# Fitting an antibody to a helical patch of rings and charges

How do you cover a greasy surface without stranding the charges around it? That is the problem posed by this site on 4-diphosphocytidyl-2-C-methyl-D-erythritol kinase from Actinomycetes, where aromatic and aliphatic side chains lie among acidic and basic ones.

The target sequence, possibly a single domain of the enzyme: MSEAKNSTPSDRDVLDGTGRHPDEWFAFLDIAGASKWQHPQIVGWFATNADHLSNDWAESLAVRYEAARGMTVSE

The starting antibody Fv: VH: QVQLVQSGAEVKKPGASVKVSCKASGYTFTYDIMNWMRQAPGQGLEWMGWIFLFDGETTYADKFQGRVTFTLDTSISTAYMELSRLRSDDTAVYYCARYDFKGGILDEYWGQGTLVTVSS VL: DVVMTQSPLSLPVTLGQPASISCRSSQSVQNSGGIDFLHWYLQKPGQSPQLLIYLASNRYSGVPDRFSGSGSGTDFTLKISRVEAEDVGVYYCMQNLQEPYTFGQGTKLEIK

This is the structural model for those sequences.
């Protein structure tokens, strides 16, 4: 099987890899105030708080969170 | 272990200002907010706003807009709340509080509270 | 502003009996992803508020399983299956979906 895709990881992938469903991660971001942040701060939040999270997954989850909240990507 | 330690009680006259400090120990400021609340004696809790601990961006509840300022001194891990043009109905215990999400675990920390008494 | 209305405001309870506190919001506190931004706090006498339940139904770390939260949208309930002496204090619901973040009036739980 070749590398699957450049798409965001599935809900199951996120749960299996991070121990938390994407909806729970996104709710934590909401409680943290991230709906008012810029993309680098959201990626930084994952890097700070999600142990063993790859940079690719931090970036992917940030993009997915921003899309789910209708946020403007600044970079 | 994380603690939020606030400055001591203050007695002020109407028209003065007060500045309450909230010092974080056991961590440095990061990508998270600190909320400020107050509670008048015998009353419920009221949210005043938050400050983003990474860059100092603030949001104030409309009721306090123009009278409250949140600031940070990151070199000593301390947040400040300053409330100006005090009136007697500003008498309250003032709290700082924040979430911590390290390791994907939600923790919440509140300061011990700072009583500000405004009396003529 | 989202108005949070608790009922009852005073709740005398016999030790070992159940207790139930209602919180109703003037607008939905549920986001587009179906997550309810409704939290329950206990303020014990002389203490800072402490988190009990977050996001409607999740118990905060160290909170006994006799505490449970339920509801969605605009109607929420905190239940204590068997009240203990250490449960005395004022219970607040709070929403942080929309600014300003707002608290209910509080429910004072007492042992009668």
């Amino acid at each position: 099987m070749s590398e699957a895709k450049n798409s965001t990881p599935s809900d199951r992938d996120v749960l299996d890899g991070t121990g938390r469903h994407p909806d729970e991660w996104f709710a934590f971001l909401d409680i943290a105030g991230a709906s008012k942040w810029q993309h680098p701060q959201i990626v930084g939040w994952f890097a700070t708080n999600a142990d063993h999270l790859s940079n690719d997954w931090a970036e992917s989850l940030a993009v997915r969170y921003e899309a789910a909240r209708g946020m403007t990507v600044s970079e | 272990q994380v603690q939020l330690v606030q400055s001591g009680a203050e007695v002020k006259k109407p028209g003065a200002s007060v500045k309450v400090s909230c010092k974080a120990s056991g961590y440095t400021f990061t990508y998270d907010i600190m909320n400020w609340m107050r509670q008048a004696p015998g009353q419920g809790l009221e949210w005043m706003g938050w400050i983003f601990l990474f860059d100092g961006e603030t949001t104030y509840a409309d009721k306090f807009q123009g009278r409250v300022t949140f600031t940070l001194d990151t070199s000593i891990s301390t947040a400040y709340m300053e409330l100006s043009r005090l009136r007697s109905d500003d008498t309250a215990v003032y709290y700082c509080a924040r979430y911590d999400f390290k390791g994907g675990i939600l923790d919440e920390y509140w300061g011990q509270g700072t009583l500000v008494t405004v009396s003529s | 502003d989202v108005v949070m209305t608790q009922s009852p405001l005073s709740l005398p309870v016999t030790l070992g009996q159940p207790a139930s506190i209602s919180c109703r919001s003037s607008q939905s506190v549920q986001n587009s992803g179906g997550i309810d931004f409704l939290h329950w706090y206990l303020q014990k006498p002389g203490q800072s508020p402490q988190l009990l339940i977050y996001l409607a139904s999740n118990r905060y770390s160290g909170v006994p399983d006799r505490f449970s939260g339920s509801g969605s949208g605009t109607d929420f309930t905190l239940k204590i299956s068997r009240v203990e002496a250490e449960d005395v204090g004022v219970y607040y619901c709070m929403q942080n979906l929309q600014e300003p973040y707002t608290f209910g009036q509080g429910t004072k739980l007492e042992i009668k």

Antibody residues carry VH or VL, numbered sequentially along each chain, and unprefixed residues belong to the target. All structures and changes in binding here come from computation, not measurement.

At the start, CDR-H1 and CDR-H2 face W37 and Q41, CDR-H3 reaches F28, W45 and N49, and VL lies against A27, D30 and I31. Each mutant is built on and compared with the baseline, the best design so far.

## 1. VH 33, 52 and 54

Engineered into VH, I to E at position 33, F to Q at 52 and F to L at 54 are predicted to loosen binding greatly. The original side chains touch A32, W37 and Q41. The mutant cannot be placed reliably, but putting polar groups against alanine and tryptophan is a plausible cost.

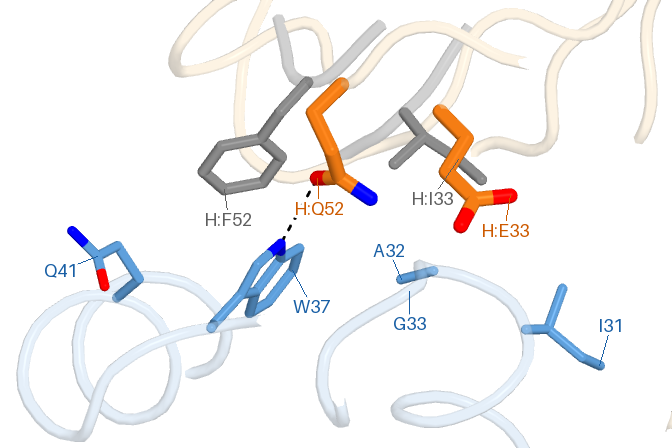
VH I to E at 33 and F to Q at 52, with old side chains gray, new ones orange, and target residues including A32, W37 and Q41 blue. Here and below, any dashes link polar atoms that lie close in one sampled model; the discussion ignores those that don't recur across predictions.

## 2. VH 31, 32 and 54

With VH Y to H at position 31, D to A at 32 and F to Y at 54, predicted binding is far worse. VH Y31 spans W37, Q41, G44 and W45, VH D32 grazes the target, and VH F54 meets Q41. No trustworthy structure emerges to show which change matters.

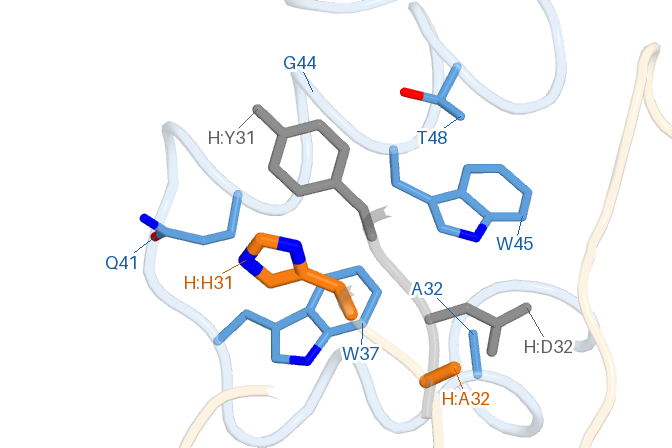
VH Y to H at 31 and D to A at 32, near target W37, Q41 and W45.

## 3. VH 100

After D to T at VH position 100, the binder is expected to lose affinity. The aspartate only brushes N49, and threonine makes no lasting contact. Next door, however, VH F101 loses I31 and A32, and VH K102 loses its backbone hydrogen bond to N49. The aspartate may help hold CDR-H3 in shape.

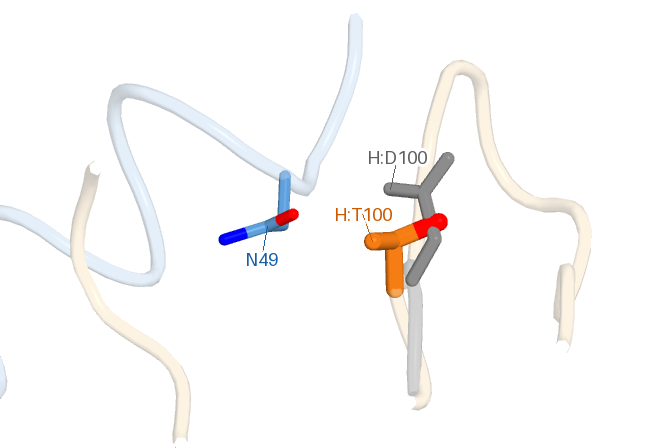
VH D to T at 100, beside target N49.

## 4. VH 55

Introducing D to I at VH position 55 tightens predicted binding, and this mutant becomes the baseline. Neither residue steadily touches the target from this CDR-H2 position, and a backbone hydrogen bond between VH G104 and N49 disappears. The contacts do not explain the gain.

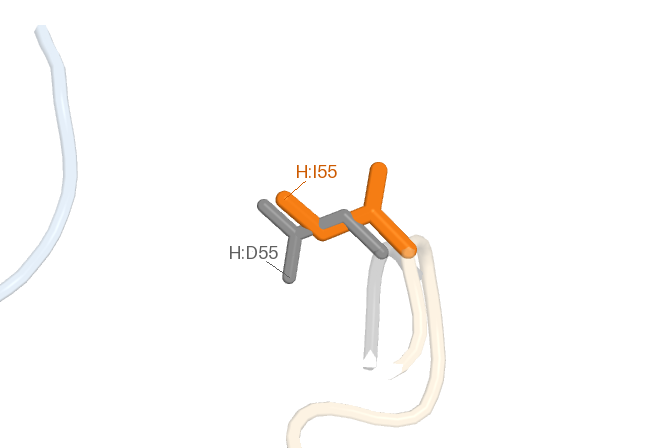
VH D to I at 55, with no target residue close enough to draw.

## 5. VH 52 and 102, VL 37

With VH F to Y at position 52, VH K to D at 102 and VL F to M at 37, modelled binding is much weaker. VH K102 bonds to T48 and N49 and forms a salt bridge with D51. Aspartate keeps none of this and may be repelled by D51. VH Y52 also lets go of Q41, and VL M37 trades D30 for A27, so the charge reversal is only one suspect.

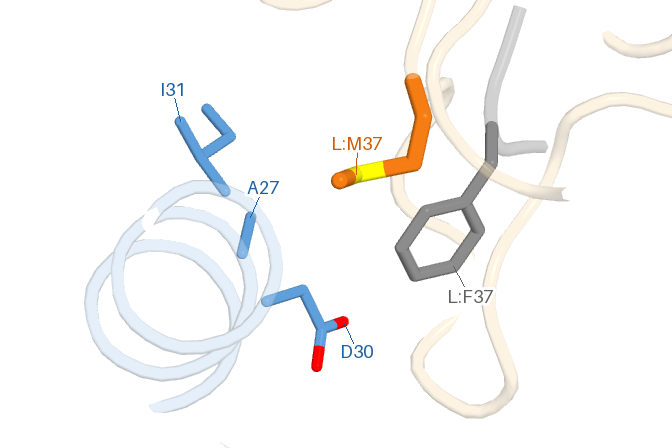
VL F to M at 37, near target A27, D30 and I31.

## 6. VH 33

After I to L at VH position 33, predicted affinity is about level with the baseline, which stays. Leucine keeps the contact with A32 and also reaches G33. This spot seems to accept either aliphatic shape.

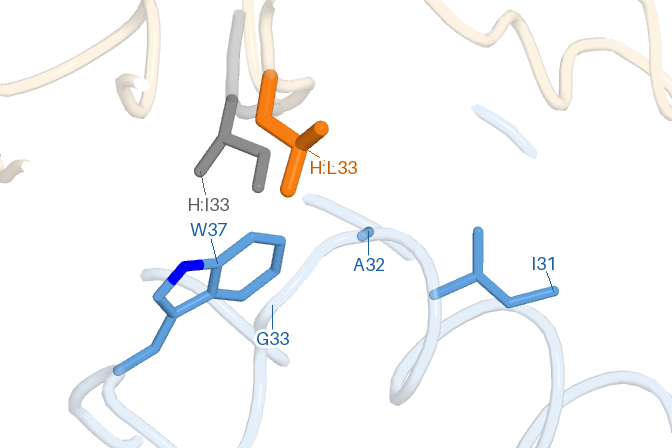
VH I to L at 33, near target A32 and G33.

## 7. VH 31 and 52, VL 33

Together, VH Y to I at position 31, VH F to L at 52 and VL G to D at 33 tighten computed binding, and all are carried forward. VH I31 keeps W37 and Q41 while releasing G44 and W45, and VH L52 keeps W37 while exchanging Q41 for K36.

Where glycine made no stable contact, VL D33 forms a salt bridge with R69, though it also sits against the like-charged D23. The new ion pair is an attractive explanation, but its share cannot be separated from the repacking.

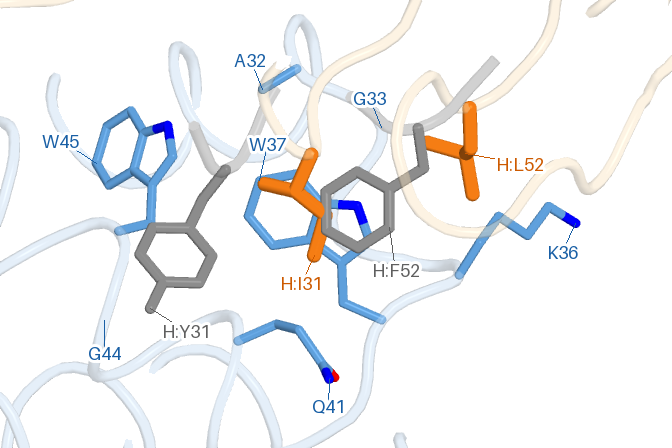
VH Y to I at 31 and F to L at 52, near target K36, W37, Q41 and W45.

## 8. VH 57 and 101, VL 35

With VH E to F at position 57, VH F to Q at 101 and VL I to R at 35, the antibody is predicted to bind far worse. In the baseline, VH E57 meets K36, VL I35 meets D23, and VH F101 nestles among F28, I31, A32, W45 and N49. The mutant's placement is uncertain, but a polar amide probably fills that largely hydrophobic hollow poorly.

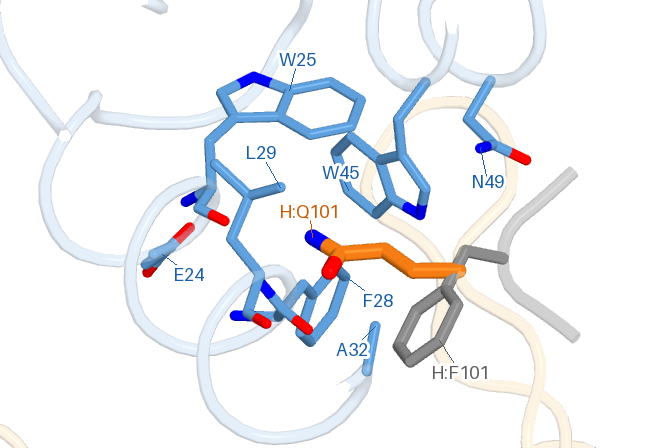
VH F to Q at 101, laid onto the earlier design's pose, among target F28, A32, W45 and N49.

## 9. VH 33, VL 32 and 60

After VH I to L at position 33, VL S to D at 32 and VL Y to E at 60, the binder gains predicted affinity and becomes the baseline. VH L33 holds A32 just as isoleucine does, and neither VL position engages the target before or after. Elsewhere, VH L106 gains I31 and VL N58 hydrogen-bonds to R20, while VH G104 loses a bond to N49. The benefit may be indirect.

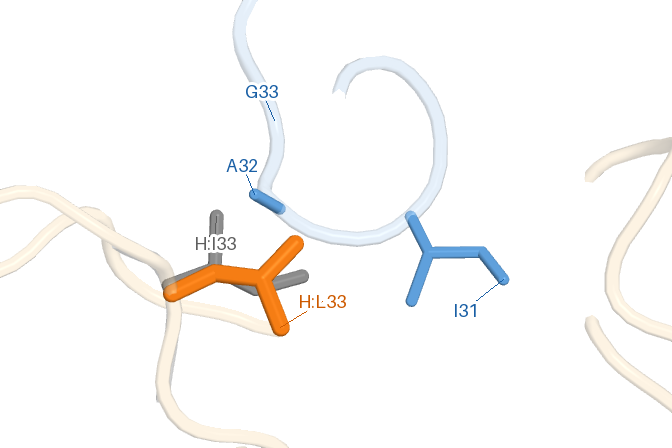
VH I to L at 33, beside target I31, A32 and G33.

## 10. VL 55

Built into the baseline, L to Y at VL position 55 sharply loosens predicted binding. Leucine rests on A27 and F28, whereas tyrosine touches A27 and I31 and hydrogen-bonds to the A27 backbone. Meanwhile VL Y54 and VL N58 lose their bonds to R20, and VH K102 its bond to N49. The larger ring seems to displace its neighbours.

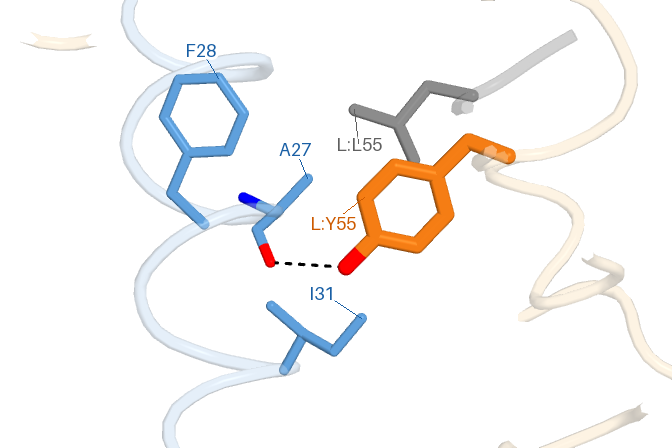
VL L to Y at 55, near target A27, F28 and I31.

## 11. VH 57 and 104, VL 35

With VH E to N at position 57, VH G to V at 104 and VL I to R at 35, computed binding is far poorer. VH N57 drops K36, VH V104 keeps the backbone bond to R20, and VL R35 swaps packing on D23 for a bond to its backbone and contact with E24 and A27. CDR-H1 loses contacts with A32 and W37, suggesting that the fit shifts across the interface.

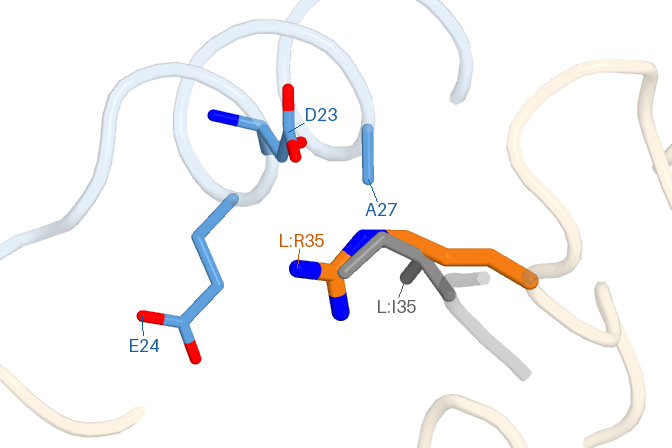
VL I to R at 35, near target D23, E24 and A27.

## 12. VH 104, VL 31 and 55

After VH G to V at position 104, VL N to R at 31 and VL L to V at 55, a large loss of affinity is predicted. There is no dependable structure to inspect. Valine might strain the loop where VH G104 bonds to R20, arginine might repel R69, which VL N31 skims, and VL V55 might fall short of A27 and F28.

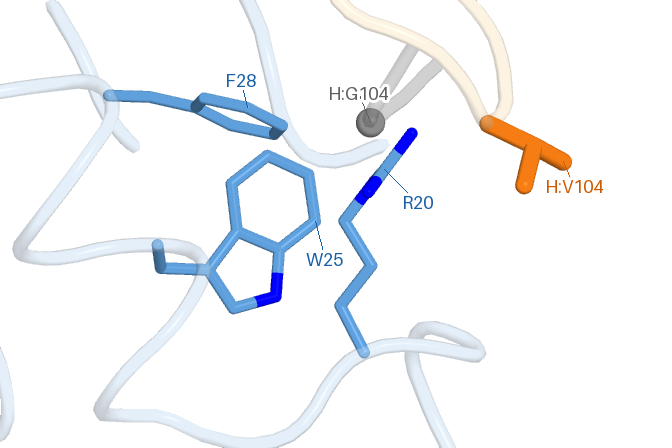
VH G to V at 104, near target R20, W25 and F28.

## 13. VH 31 and 32, VL 37

Combining VH I to L at position 31, VH D to W at 32 and VL F to V at 37 weakens modelled binding. VH L31 slips off W37 and Q41, and VH W32 meets W45 in place of A32. VL V37 merely grazes I31, where phenylalanine covers A27, D30 and I31. The lost packing apparently outweighs the new contacts.

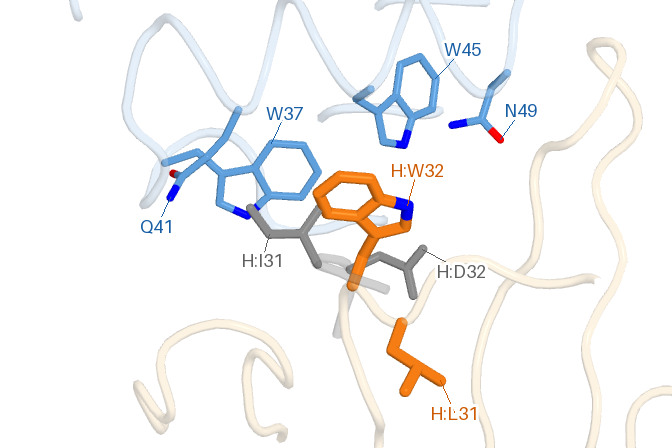
VH I to L at 31 and D to W at 32, with the old binder laid onto the new pose, near target W37, Q41 and W45.

## 14. VH 99 and 101, VL 35

With VH Y to W at position 99, VH F to M at 101 and VL I to Y at 35, the antibody is expected to bind worse. VH W99 retains I31, and VL Y35 extends beyond D23 to E24 and A27. VH M101 gains W25 but leaves I31 and A32, while VH K102 and VH G103 lose backbone bonds to N49. Flexible methionine may brace the loop less well than a ring.

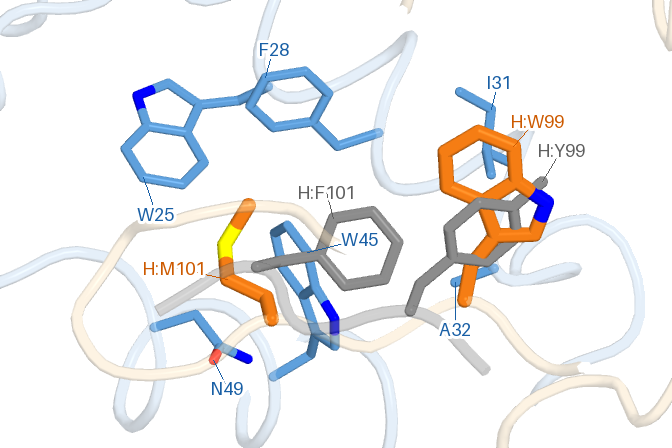
VH F to M at 101 and Y to W at 99, among target W25, F28, I31 and W45.

## 15. VH 31, VL 33 and 35

After VH I to F at position 31, VL D to G at 33 and VL I to F at 35, predicted affinity falls. VH F31 keeps W37 and Q41 and adds a backbone hydrogen bond to W37, while VL F35 spreads from D23 onto E24 and A27. Glycine, however, gives up the R69 salt bridge. This fits a useful role for that bridge without isolating it.

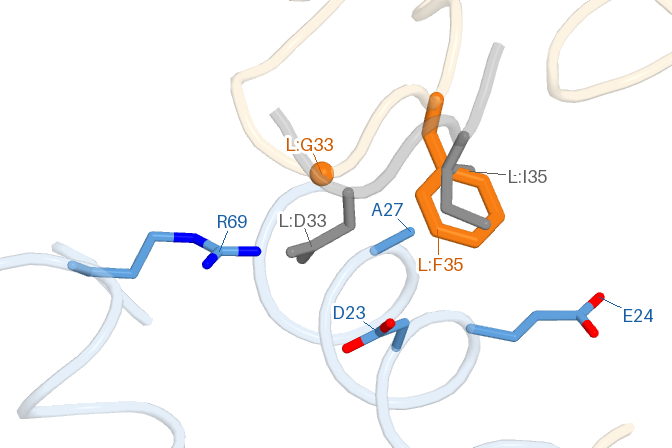
VL I to F at 35 and D to G at 33, near target D23, E24, A27 and R69.

## 16. VH 33 and 99, VL 35

Added to the baseline, VH L to M at position 33, VH Y to I at 99 and VL I to H at 35 greatly loosen predicted binding. The original residues lean on A32, I31 and D23, respectively. The mutant finds no convincing orientation, so the cause remains open.

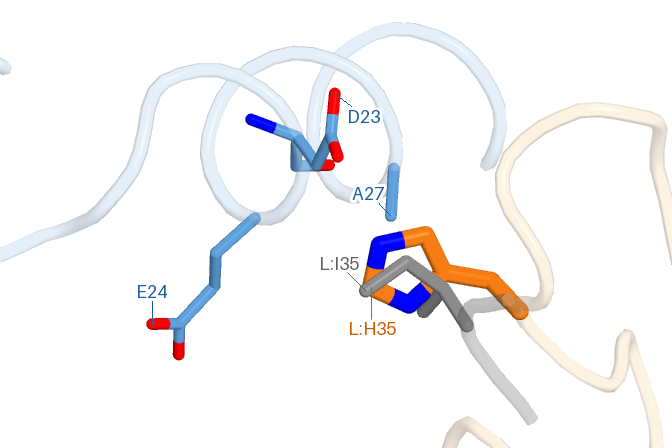
VL I to H at 35, near target D23, E24 and A27.

## 17. VH 33 and 101, VL 37

With VH L to Y at position 33, VH F to L at 101 and VL F to R at 37, computed binding is much worse. All three original residues touch I31 or A32. The new arrangement is unresolved, but adding bulk, shrinking a central side chain and introducing charge could each spoil this nonpolar fit.

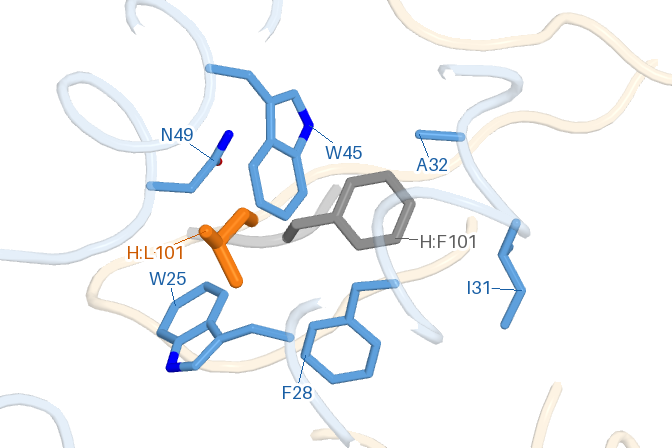
VH F to L at 101, laid onto the earlier design's pose, among target F28, I31, A32 and W45.

## 18. VL 54

After Y to F at VL position 54, predicted affinity roughly matches the baseline, which is kept. This framework tyrosine touches F28 and hydrogen-bonds to R20. Phenylalanine packs against both, so the hydroxyl appears dispensable while the ring remains.

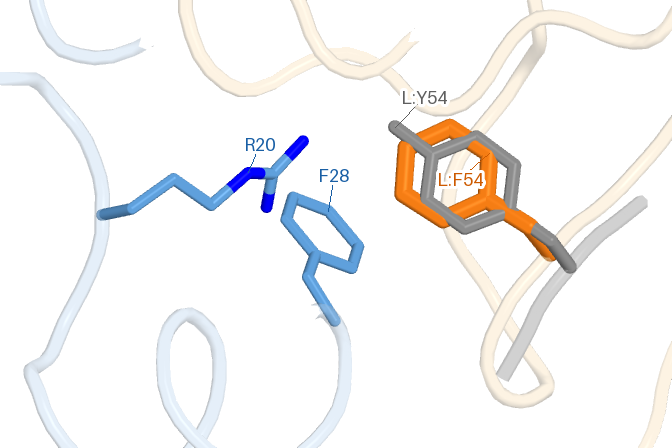
VL Y to F at 54, beside target R20 and F28.

## The resulting design

Mutant 9 is the best overall, with far better predicted binding than the start. In VH it carries Y to I at position 31, I to L at 33, F to L at 52 and D to I at 55. In VL it carries S to D at 32, G to D at 33 and Y to E at 60.

Its sequence: VH: QVQLVQSGAEVKKPGASVKVSCKASGYTFTIDLMNWMRQAPGQGLEWMGWILLFIGETTYADKFQGRVTFTLDTSISTAYMELSRLRSDDTAVYYCARYDFKGGILDEYWGQGTLVTVSS VL: DVVMTQSPLSLPVTLGQPASISCRSSQSVQNDDGIDFLHWYLQKPGQSPQLLIYLASNRESGVPDRFSGSGSGTDFTLKISRVEAEDVGVYYCMQNLQEPYTFGQGTKLEIK

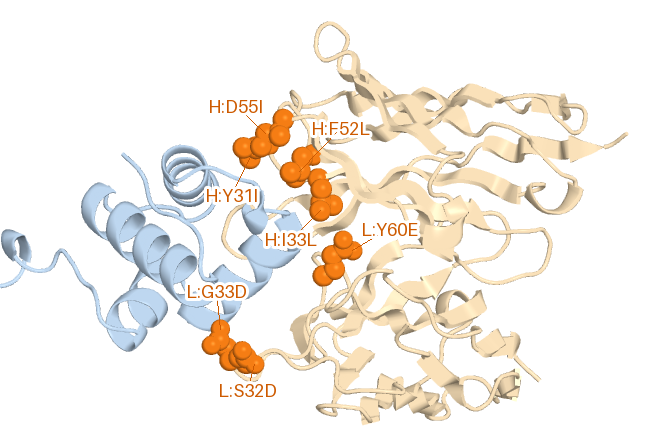
The whole final complex, with the target pale blue, the binder pale orange, and side chains that differ from the start as orange spheres.

## What this target wants

The predictions favor a hydrophobic centre over F28, I31, A32 and W45, with phenylalanine at VH 101 supported by VH Y99, VH L106, VL F37 and VL L55. Medium aliphatic side chains suit VH 31, 33 and 52, and either tyrosine or phenylalanine serves at VL 54.

Around that centre they favor polar partners: acids at VL 33 near R69 and VH 57 near K36, lysine at VH 102, and a CDR-H3 backbone that can bond to N49 and R20. That argues for keeping VH G103, VH G104 and the seemingly peripheral VH D100. Isoleucine is preferred to aspartate at VH 55, for no evident reason.

They disfavor tyrosine at VL 55 and threonine at VH 100. Less certainly, since these replacements come in groups, they disfavor polar or charged residues in the centre, loss of the VH 101 or VL 37 ring, an acid at VH 102 and valine at VH 104. Extra contacts alone are a poor guide, because a side chain that touches more of this target can cost its neighbours their hydrogen bonds.